# Nanobody substitutions against an archaeal ArsR family transcriptional regulator

Target sequence: MKVFKCLHQSNIMDMCSVEDTELEVADVEEFLKIFRLLSNPIRLKIALLIKNKERCVCELERALKIDQTLVSHHLRSFKEIDAVNERRAGKWRYYKLKDENLKKVLSII

Starting nanobody, numbered sequentially along its chain: EVQLVESGGGVVQPGGSLRLSCVASRIILSLNDNAWYRQTPGNQRDWLATILSDGDTLYADSVKGRFTVSRDNAKNTVYLQMNSLRPEDTALYYCRDESNAYWGQGTLVTVSS

Predicted complex (target, then binder):
């Protein structure tokens, strides 16, 4: 049994006791990538717009009222973590979310 | 209410420099993407430069290499350093919070002999 002593300035009886237990620390890397992606307001809005529906860059430009260079920059962040499907049709590019953990995170909004 | 207030505009000769400032209140600029635009009479506003929440920067081809966007988070202020100014840079310059589409009032830059 391992006992981790938690010092409290007022008394030593505040000891942490963990029996011979190796605490399981979850691997958070997959969700951390998602939270880093969504930590920008424009990317969060893009994610919500393409969560359940395929949308082209021009729809995103109009909805967000920002230049296509900024939209494309943010969409690159989604592609870097493989969070979207991109489909080309002529001169149009279409995006839809494919990452299931990202969709689960967004469902709480 | 959210306010963006530009300053630093003025009259400058071709080849000169100016630094514009945009001070924000009731919004934290470092949590958002912040941009500079300019407008000439009869035209829509043209995007020039953006500093992203993570500090990355993007520039329109027309100003790349001459203009630099930066942010001072402690002062909640975004800057546009404009070098090698040309007569075609004469315009009303605006800062904008890209996330919520808040605009400043604009500051006039005139590049003239």
């Amino acid at each position: 049994m391992k006992v981790f002593k938690c010092l409290h300035q007022s008394n030593i009886m505040d000891m942490c006791s963990v029996e011979d237990t190796e605490l399981e620390v979850a691997d958070v890397e997959e969700f951390l990538k998602i939270f880093r992606l969504l930590s920008n307001p424009i990317r969060l809005k893009i994610a919500l717009l393409i969560k359940n529906k395929e949308r082209c860059v021009c729809e995103l430009e109009r909805a967000l009222k920002i230049d296509q260079t900024l939209v494309s920059h943010h969409l690159r962040s989604f592609k870097e973590i493989d969070a979207v499907n991109e489909r080309r049709a002529g001169k149009w590019r279409y995006y839809k979310l494919k990452d299931e953990n990202l969709k689960k995170v967004l469902s709480i909004i | 209410e959210v306010q963006l207030v530009e300053s630093g505009g003025g009259v400058v000769q071709p080849g000169g420099s100016l630094r514009l400032s945009c001070v924000a209140s009731r919004i934290i600029l470092s949590l958002n993407d912040n941009a500079w635009y300019r407008q000439t009479p009869g035209n829509q506003r043209d995007w020039l430069a953006t500093i992203l929440s993570d500090g990355d920067t993007l520039y329109a081809d027309s100003v790349k290499g001459r203009f630099t966007v930066s942010r001072d988070n402690a002062k909640n202020t975004v800057y546009l350093q404009m070098n090698s100014l040309r007569p075609e840079d004469t315009a009303l310059y605006y800062c904008r919070d890209e996330s919520n589409a808040y605009w400043g009032q604009g500051t006039l830059v005139t590049v003239s002999s």

All structures and changes in binding described here come from prediction, not from measurement.

## The surface around target Leu70

The first mutant changes the binder's Thr50 to Glu and Asn100 to Gly, and it is expected to be a much weaker binder than the starting design, which serves as the template. In that template, Thr50 of CDR2 rests against target Leu70, while Asn100 of CDR3 only grazes target Lys45. The mutant cannot be placed reliably on the target. A carboxylate pressed against leucine may be costly to bury, and glycine may loosen CDR3, but the two effects cannot be separated. The template is kept.

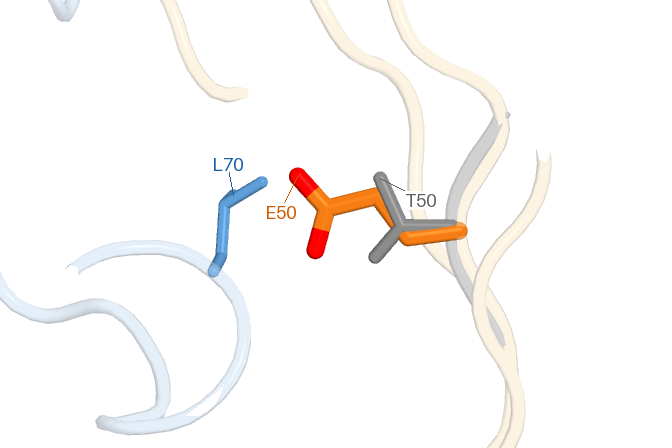
Thr50 to Glu beside target Leu70, laid onto the template's pose, with the old side chain in gray, the new one in orange and target residues in blue. Each close-up shows one of several predicted models, with close polar atoms joined by dashes; the text counts only contacts that most of the models share.

Changing the binder's Asp33 to Asn, in CDR1, is predicted to be severely deleterious. The aspartate forms hydrogen bonds with target Asn40 and His74 and lies against Ile42 and Leu70, whereas the asparagine mutant has no dependable binding geometry. Since the two side chains are nearly the same size, the loss probably reflects the missing charge or the replacement of a hydrogen-bond acceptor by a donor. Asp33 stays.

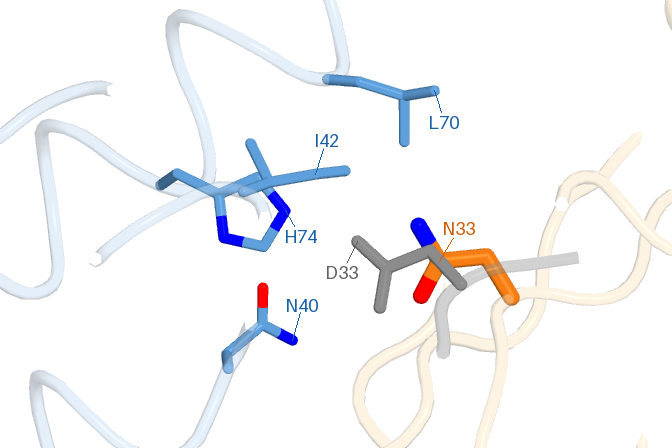
Asp33 to Asn among target Asn40, Ile42, Leu70 and His74.

A mutant combining Asn34 to Thr with Glu98 to Asp outperforms the template in silico. Binder position 34, in CDR1, makes no consistent contact with the target in either form. In CDR3, Glu98 touches target Ile66 and Leu70, and the shorter aspartate keeps Ile66 while exchanging Leu70 for Ile42. Nearby, the binder's framework residue Trp47 gains contact with Leu70, its Leu52 loses that contact, and its Asp33 loses Ile42. Drawing a charge back from the leucine may help, although an indirect effect of Thr34 is also possible. Both substitutions enter the template.

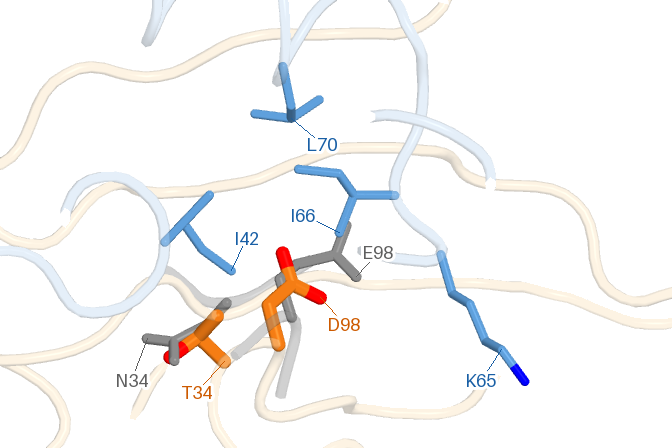
Glu98 to Asp and Asn34 to Thr, with target Ile42, Lys65, Ile66 and Leu70.

## CDR2 and target His73

Substituting Asp56 to Thr and Leu58 to Val in the binder's CDR2 is predicted to be neutral. Position 56 only brushes target His73, whichever residue it holds. Val58 retains the leucine's contact with His73 and adds one with Leu70, while the binder's Leu52 loses its hold on His73. The gain and loss may offset each other, and a smaller aliphatic residue appears acceptable at position 58 in this pairing. Neither substitution is carried forward.

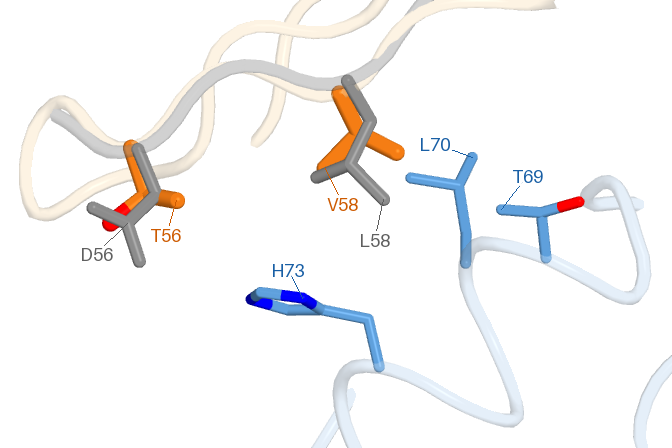
Leu58 to Val and Asp56 to Thr, with target Thr69, Leu70 and His73.

The calculation strongly disfavors Leu52 to Ala together with Leu58 to Phe. In the template, the binder's Leu52 sits against target His73 and His74, and its Leu58 against His73; for the mutant, no convincing complex emerges. Alanine may leave a gap beside the histidines, or the rigid phenyl ring may fit poorly where leucine can adjust. Both leucines remain.

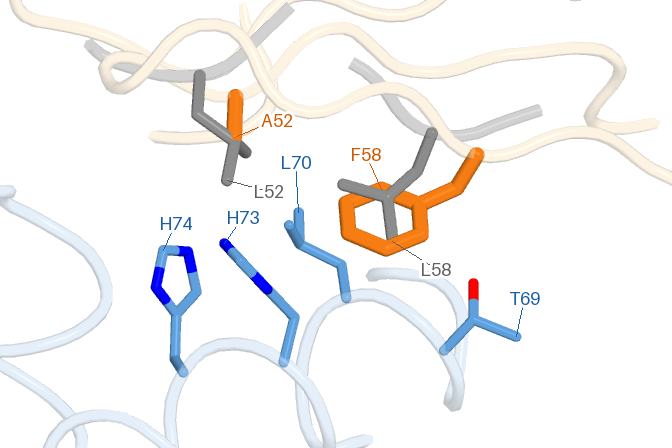
Leu58 to Phe and Leu52 to Ala, with target Thr69, Leu70, His73 and His74.

## CDR3 beside target Pro41 and Ile66

Changing the binder's Asp98 to His is predicted to be highly damaging. Aspartate nestles against target Ile42 and Ile66, and with histidine the nanobody's position becomes uncertain. Both glutamate and aspartate support a modelled complex, so the site may need an acidic group or lack room for a ring. The template's contacts include no salt bridge that would settle the question. Asp98 is retained.

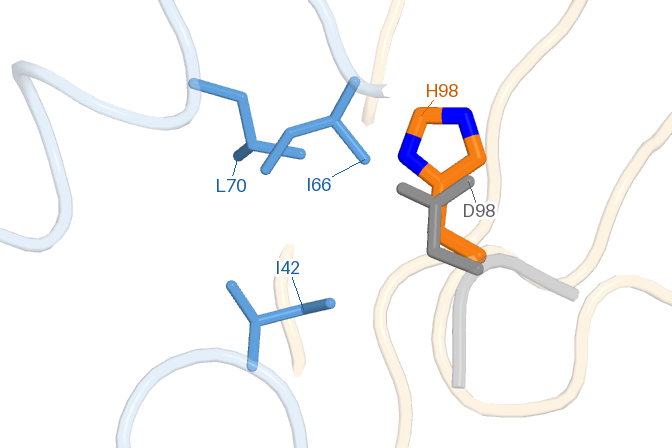
Asp98 to His near target Ile42, Ile66 and Leu70.

With Asp98 to Ile and Ser99 to Trp, the nanobody is expected to be a far weaker binder. Its Asp98 normally lies by target Ile42 and Ile66, while its Ser99 touches target Pro41 and uses its backbone to form a hydrogen bond with Lys45. The mutant yields no trustworthy arrangement. Isoleucine might seem a natural partner for two target isoleucines, but losing the acid or adding a bulky indole could displace the loop. The template is unchanged.

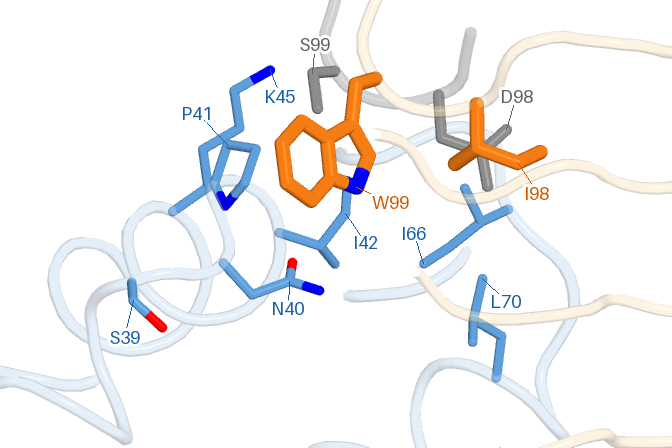
Ser99 to Trp and Asp98 to Ile, with target residues including Pro41, Ile42, Lys45 and Ile66.

The pairing of Leu58 to Phe with Ser99 to Asn underperforms in silico. The binder's Phe58 keeps contact with target His73 and also reaches Leu70. Its Asn99 preserves both the Pro41 contact and the backbone hydrogen bond to target Lys45, and adds a further bond to that lysine. These gains do not explain the outcome, which shows that extra contacts need not improve a prediction. Because Phe58 allows a defined complex here, the earlier, larger loss may owe something to Ala52. Both substitutions are dropped.

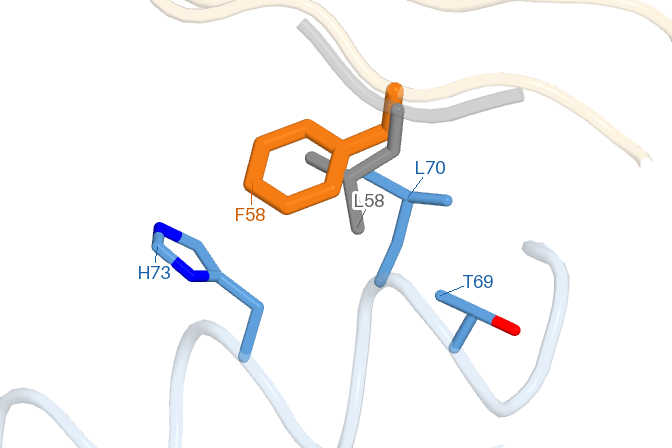
Leu58 to Phe beside target Thr69, Leu70 and His73.

## The region around target Asn40

Ser53 to Asn, made alongside Asn100 to Phe, is predicted to be beneficial. In CDR2, the binder's Ser53 forms a hydrogen bond with target Asn40. Asparagine keeps this bond, lies more closely against Asn40 and also bonds to the backbone of target Ser39. In CDR3, Asn100 has no persistent partner, whereas Phe100 rests on target Pro41. The binder's Leu52 meanwhile loses contact with target His73. The longer polar side chain and the aromatic face against proline are both plausible sources of the gain, and neither is tested alone. This mutant becomes the template.

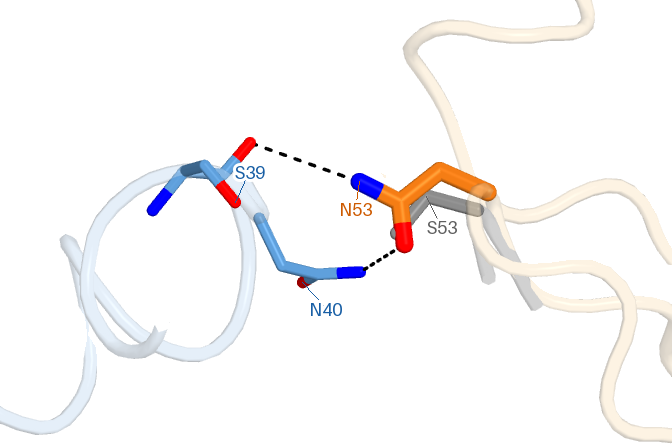
Ser53 to Asn beside target Ser39 and Asn40.

Shortening the binder's Leu52 to Val is favored by the calculation. Leucine lies against target His74, while valine makes only glancing contact with Asn40, Leu70, His73 and His74. Elsewhere in the binder, Asp33 regains target Ile42 and Asp56 settles against His73, although Trp47 loses Leu70 and Asn53 loses its bond to the Ser39 backbone. The smaller side chain may let its neighbors seat more comfortably, so the benefit is probably indirect. Val52 joins the template.

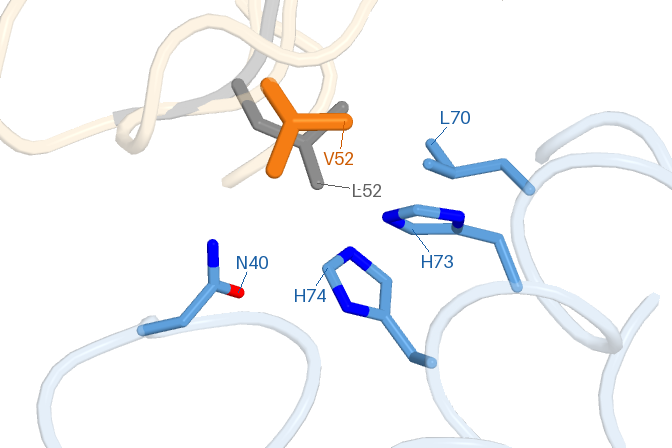
Leu52 to Val among target Asn40, Leu70, His73 and His74.

## The target's Lys65 loop and the helix that follows

A mutant carrying Leu58 to Ile and Arg96 to His is predicted to be strongly deleterious. In the current template, the binder's Leu58 touches target Thr69, Leu70 and His73, and isoleucine preserves all of these contacts. Arg96, in CDR3, forms a hydrogen bond with the backbone of target Lys65, whereas His96 makes no lasting contact. The binder's Val52 gains contact with target His74. The lost hydrogen bond is the likelier cause, since histidine lacks the reach of arginine, but a contribution from Ile58 cannot be excluded. The template stands.

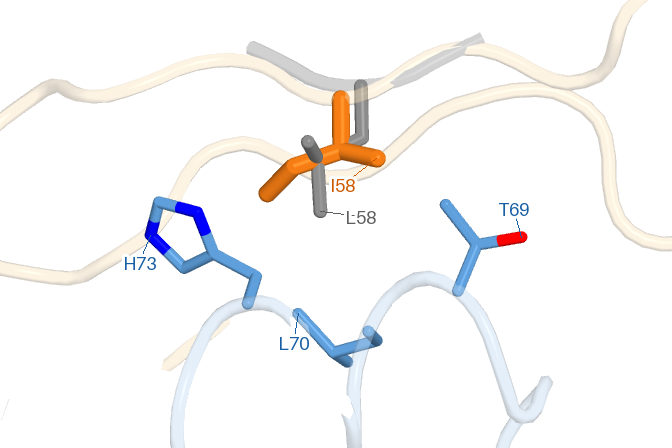
Leu58 to Ile against target Thr69, Leu70 and His73.

Leu58 to Asn combined with Ser99 to Asp underperforms by a wide margin in silico. The binder's Leu58 covers target Thr69, Leu70 and His73, and its Ser99 engages Pro41 and Lys45, but the mutant has no well-defined position on the target. An amide may be a poor cover for the leucine patch. Likewise, an acid next to the binder's Asp98 may strain CDR3 despite the nearby target lysine. Neither substitution is adopted.

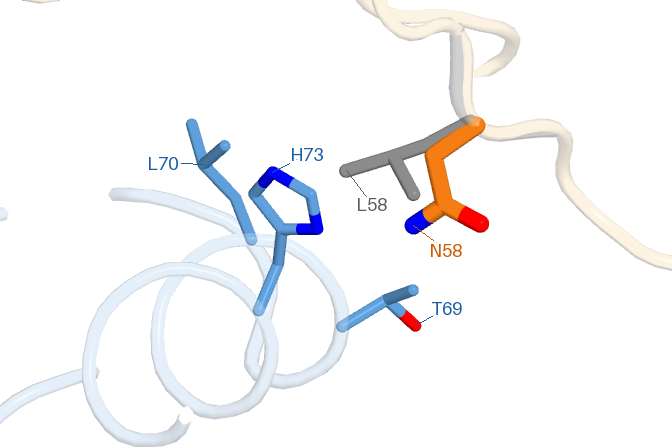
Leu58 to Asn, laid onto the template's pose, with target Thr69, Leu70 and His73.

The calculation heavily disfavors Arg96 to Gln with Ser99 to Phe. These CDR3 positions hold the template to the backbone of target Lys65 and to target Pro41 and Lys45, respectively, and the mutant cannot be modelled in a reliable complex. Glutamine is shorter than arginine and uncharged, while phenylalanine may crowd the proline. Every mutant that enlarges Ser99 fares worse, although each also carries another substitution. Arg96 and Ser99 are kept.

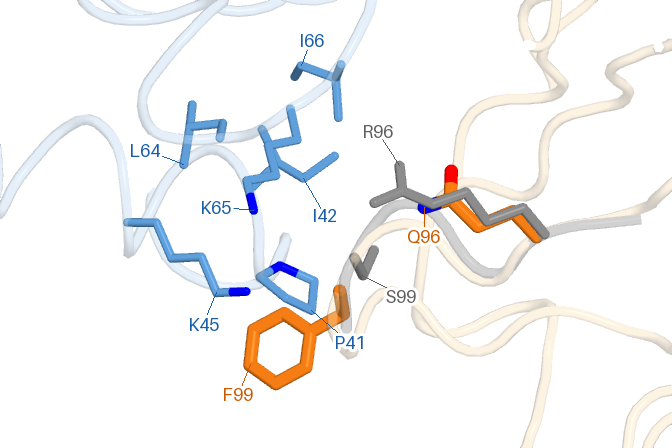
Ser99 to Phe and Arg96 to Gln, laid onto the template's pose, with target residues including Pro41, Lys45 and Lys65.

Changing the binder's Asp56 to Ser is predicted to be tolerated, with essentially no change. Aspartate leans against target His73, which serine only skims. Taken with the earlier threonine mutant, this suggests that neither the contact nor the charge contributes much. The template keeps Asp56.

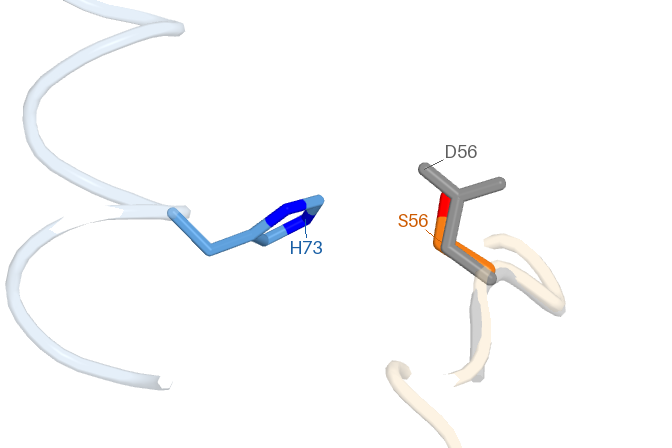
Asp56 to Ser beside target His73.

## CDR1 between target Asn40 and His74

With Asp33 to Ile, the nanobody is expected to be a much weaker binder. Its aspartate bonds to target Asn40 and His74 and touches Ile42, and the mutant finds no convincing way to sit on the target. Isoleucine could in principle suit Ile42, but its side chain cannot form hydrogen bonds and would presumably leave the polar partners unsatisfied. The substitution is discarded.

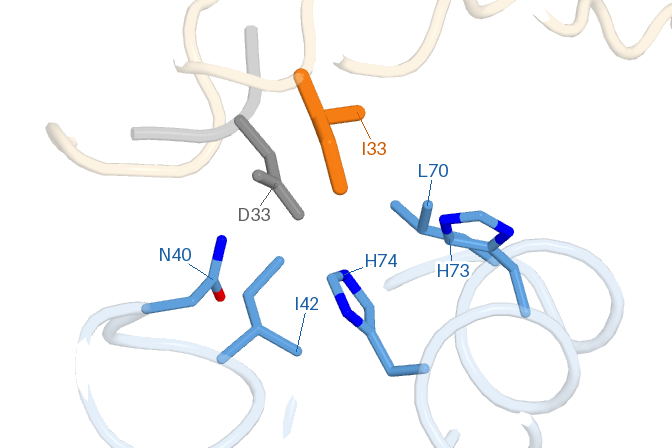
Asp33 to Ile among target Asn40, Ile42, Leu70, His73 and His74.

Asp33 to Tyr is predicted to be severely damaging. The binder again gives up the carboxylate that links target Asn40 and His74, and no dependable complex results. Tyrosine can form hydrogen bonds, but its hydroxyl lies at the far end of a large ring. The results for asparagine, isoleucine and tyrosine together suggest that this site needs a short, negatively charged acceptor. Asp33 remains.

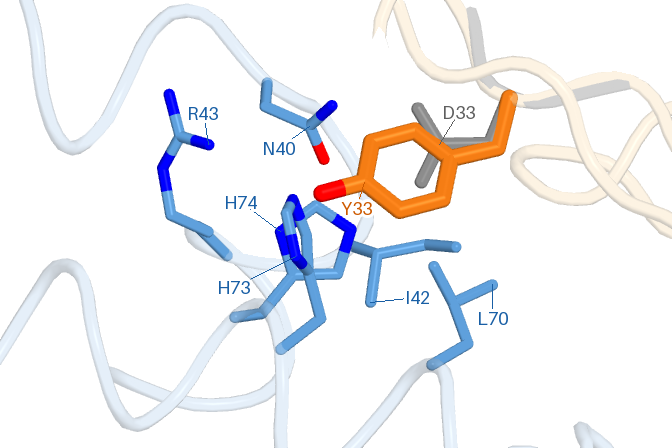
Asp33 to Tyr, laid onto the template's pose, with target residues including Asn40, Ile42 and His74.

## The edges at target His73 and Lys65

The Leu58 to Arg mutant greatly underperforms in silico. The binder's leucine offers a nonpolar surface to target Thr69, Leu70 and His73, and with arginine the binding geometry is unresolved. A long, charged side chain probably suits this patch poorly, and target Arg76, a helical turn beyond His73, might add repulsion. Leu58 is retained.

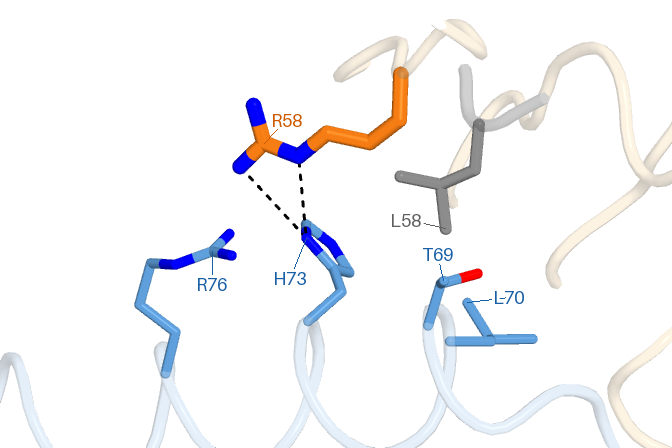
Leu58 to Arg near target Thr69, Leu70, His73 and Arg76.

Changing the binder's Arg96 to Trp is strongly disfavored by the calculation. The hydrogen bond to the backbone of target Lys65 disappears, and tryptophan merely grazes Ile66. The binder's Phe100 also loses target Pro41, although its Asn53 recovers the bond to the Ser39 backbone. This single substitution supports the inference from the histidine and glutamine mutants that the long, positively charged donor helps hold CDR3 in place. Arg96 stays.

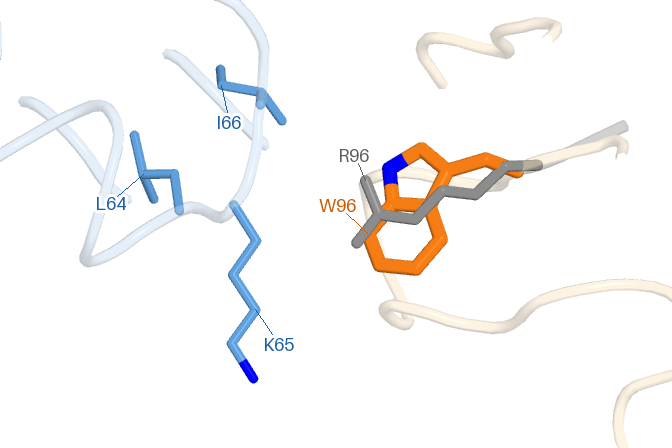
Arg96 to Trp beside target Leu64, Lys65 and Ile66.

## The interface as a whole

The best design overall is the template established by Leu52 to Val, which also carries Asn34 to Thr, Ser53 to Asn, Glu98 to Asp and Asn100 to Phe. It is expected to be a far stronger binder than the starting nanobody, although confidence in its modelled interface is only moderate.

Final sequence: EVQLVESGGGVVQPGGSLRLSCVASRIILSLNDTAWYRQTPGNQRDWLATIVNDGDTLYADSVKGRFTVSRDNAKNTVYLQMNSLRPEDTALYYCRDDSFAYWGQGTLVTVSS

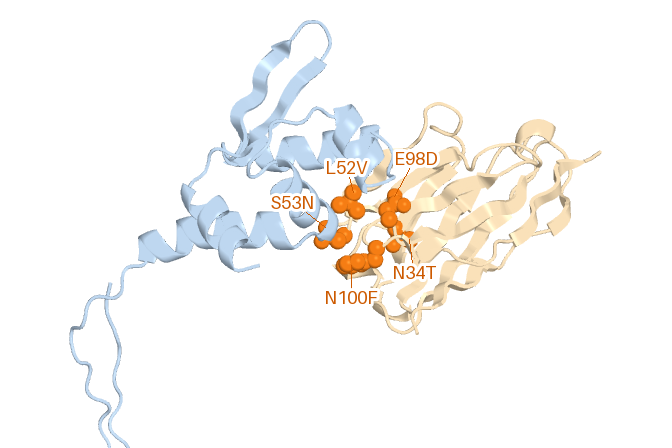
The final complex, with the target in pale blue, the binder in pale orange and side chains that differ from the start as orange spheres.

Against this target, the predictions favor two polar anchors on the binder: Asp33, which bridges target Asn40 and His74, and Arg96, which reaches the backbone of target Lys65. Every mutant that replaces either is heavily disfavored. Across target Thr69, Leu70 and His73, the preferred surface is largely nonpolar, supplied by the binder's Trp47, Thr50 and Leu58. Position 58 is best kept aliphatic, and position 52 does better with valine than with leucine, whereas position 56 accepts small polar alternatives.

In CDR3, the predictions favor a short acid at position 98 beside target Ile66 and a small residue at position 99 near target Pro41 and Lys45. They also favor Phe100 against Pro41 together with Asn53 against target Asn40. Because the gains involving positions 34, 53, 98 and 100 arise in pairs, their individual contributions remain uncertain. The calculations advise against removing either anchor, placing arginine at position 58 or placing histidine at position 98 and, more tentatively, against a charge at position 50 or added bulk at position 99.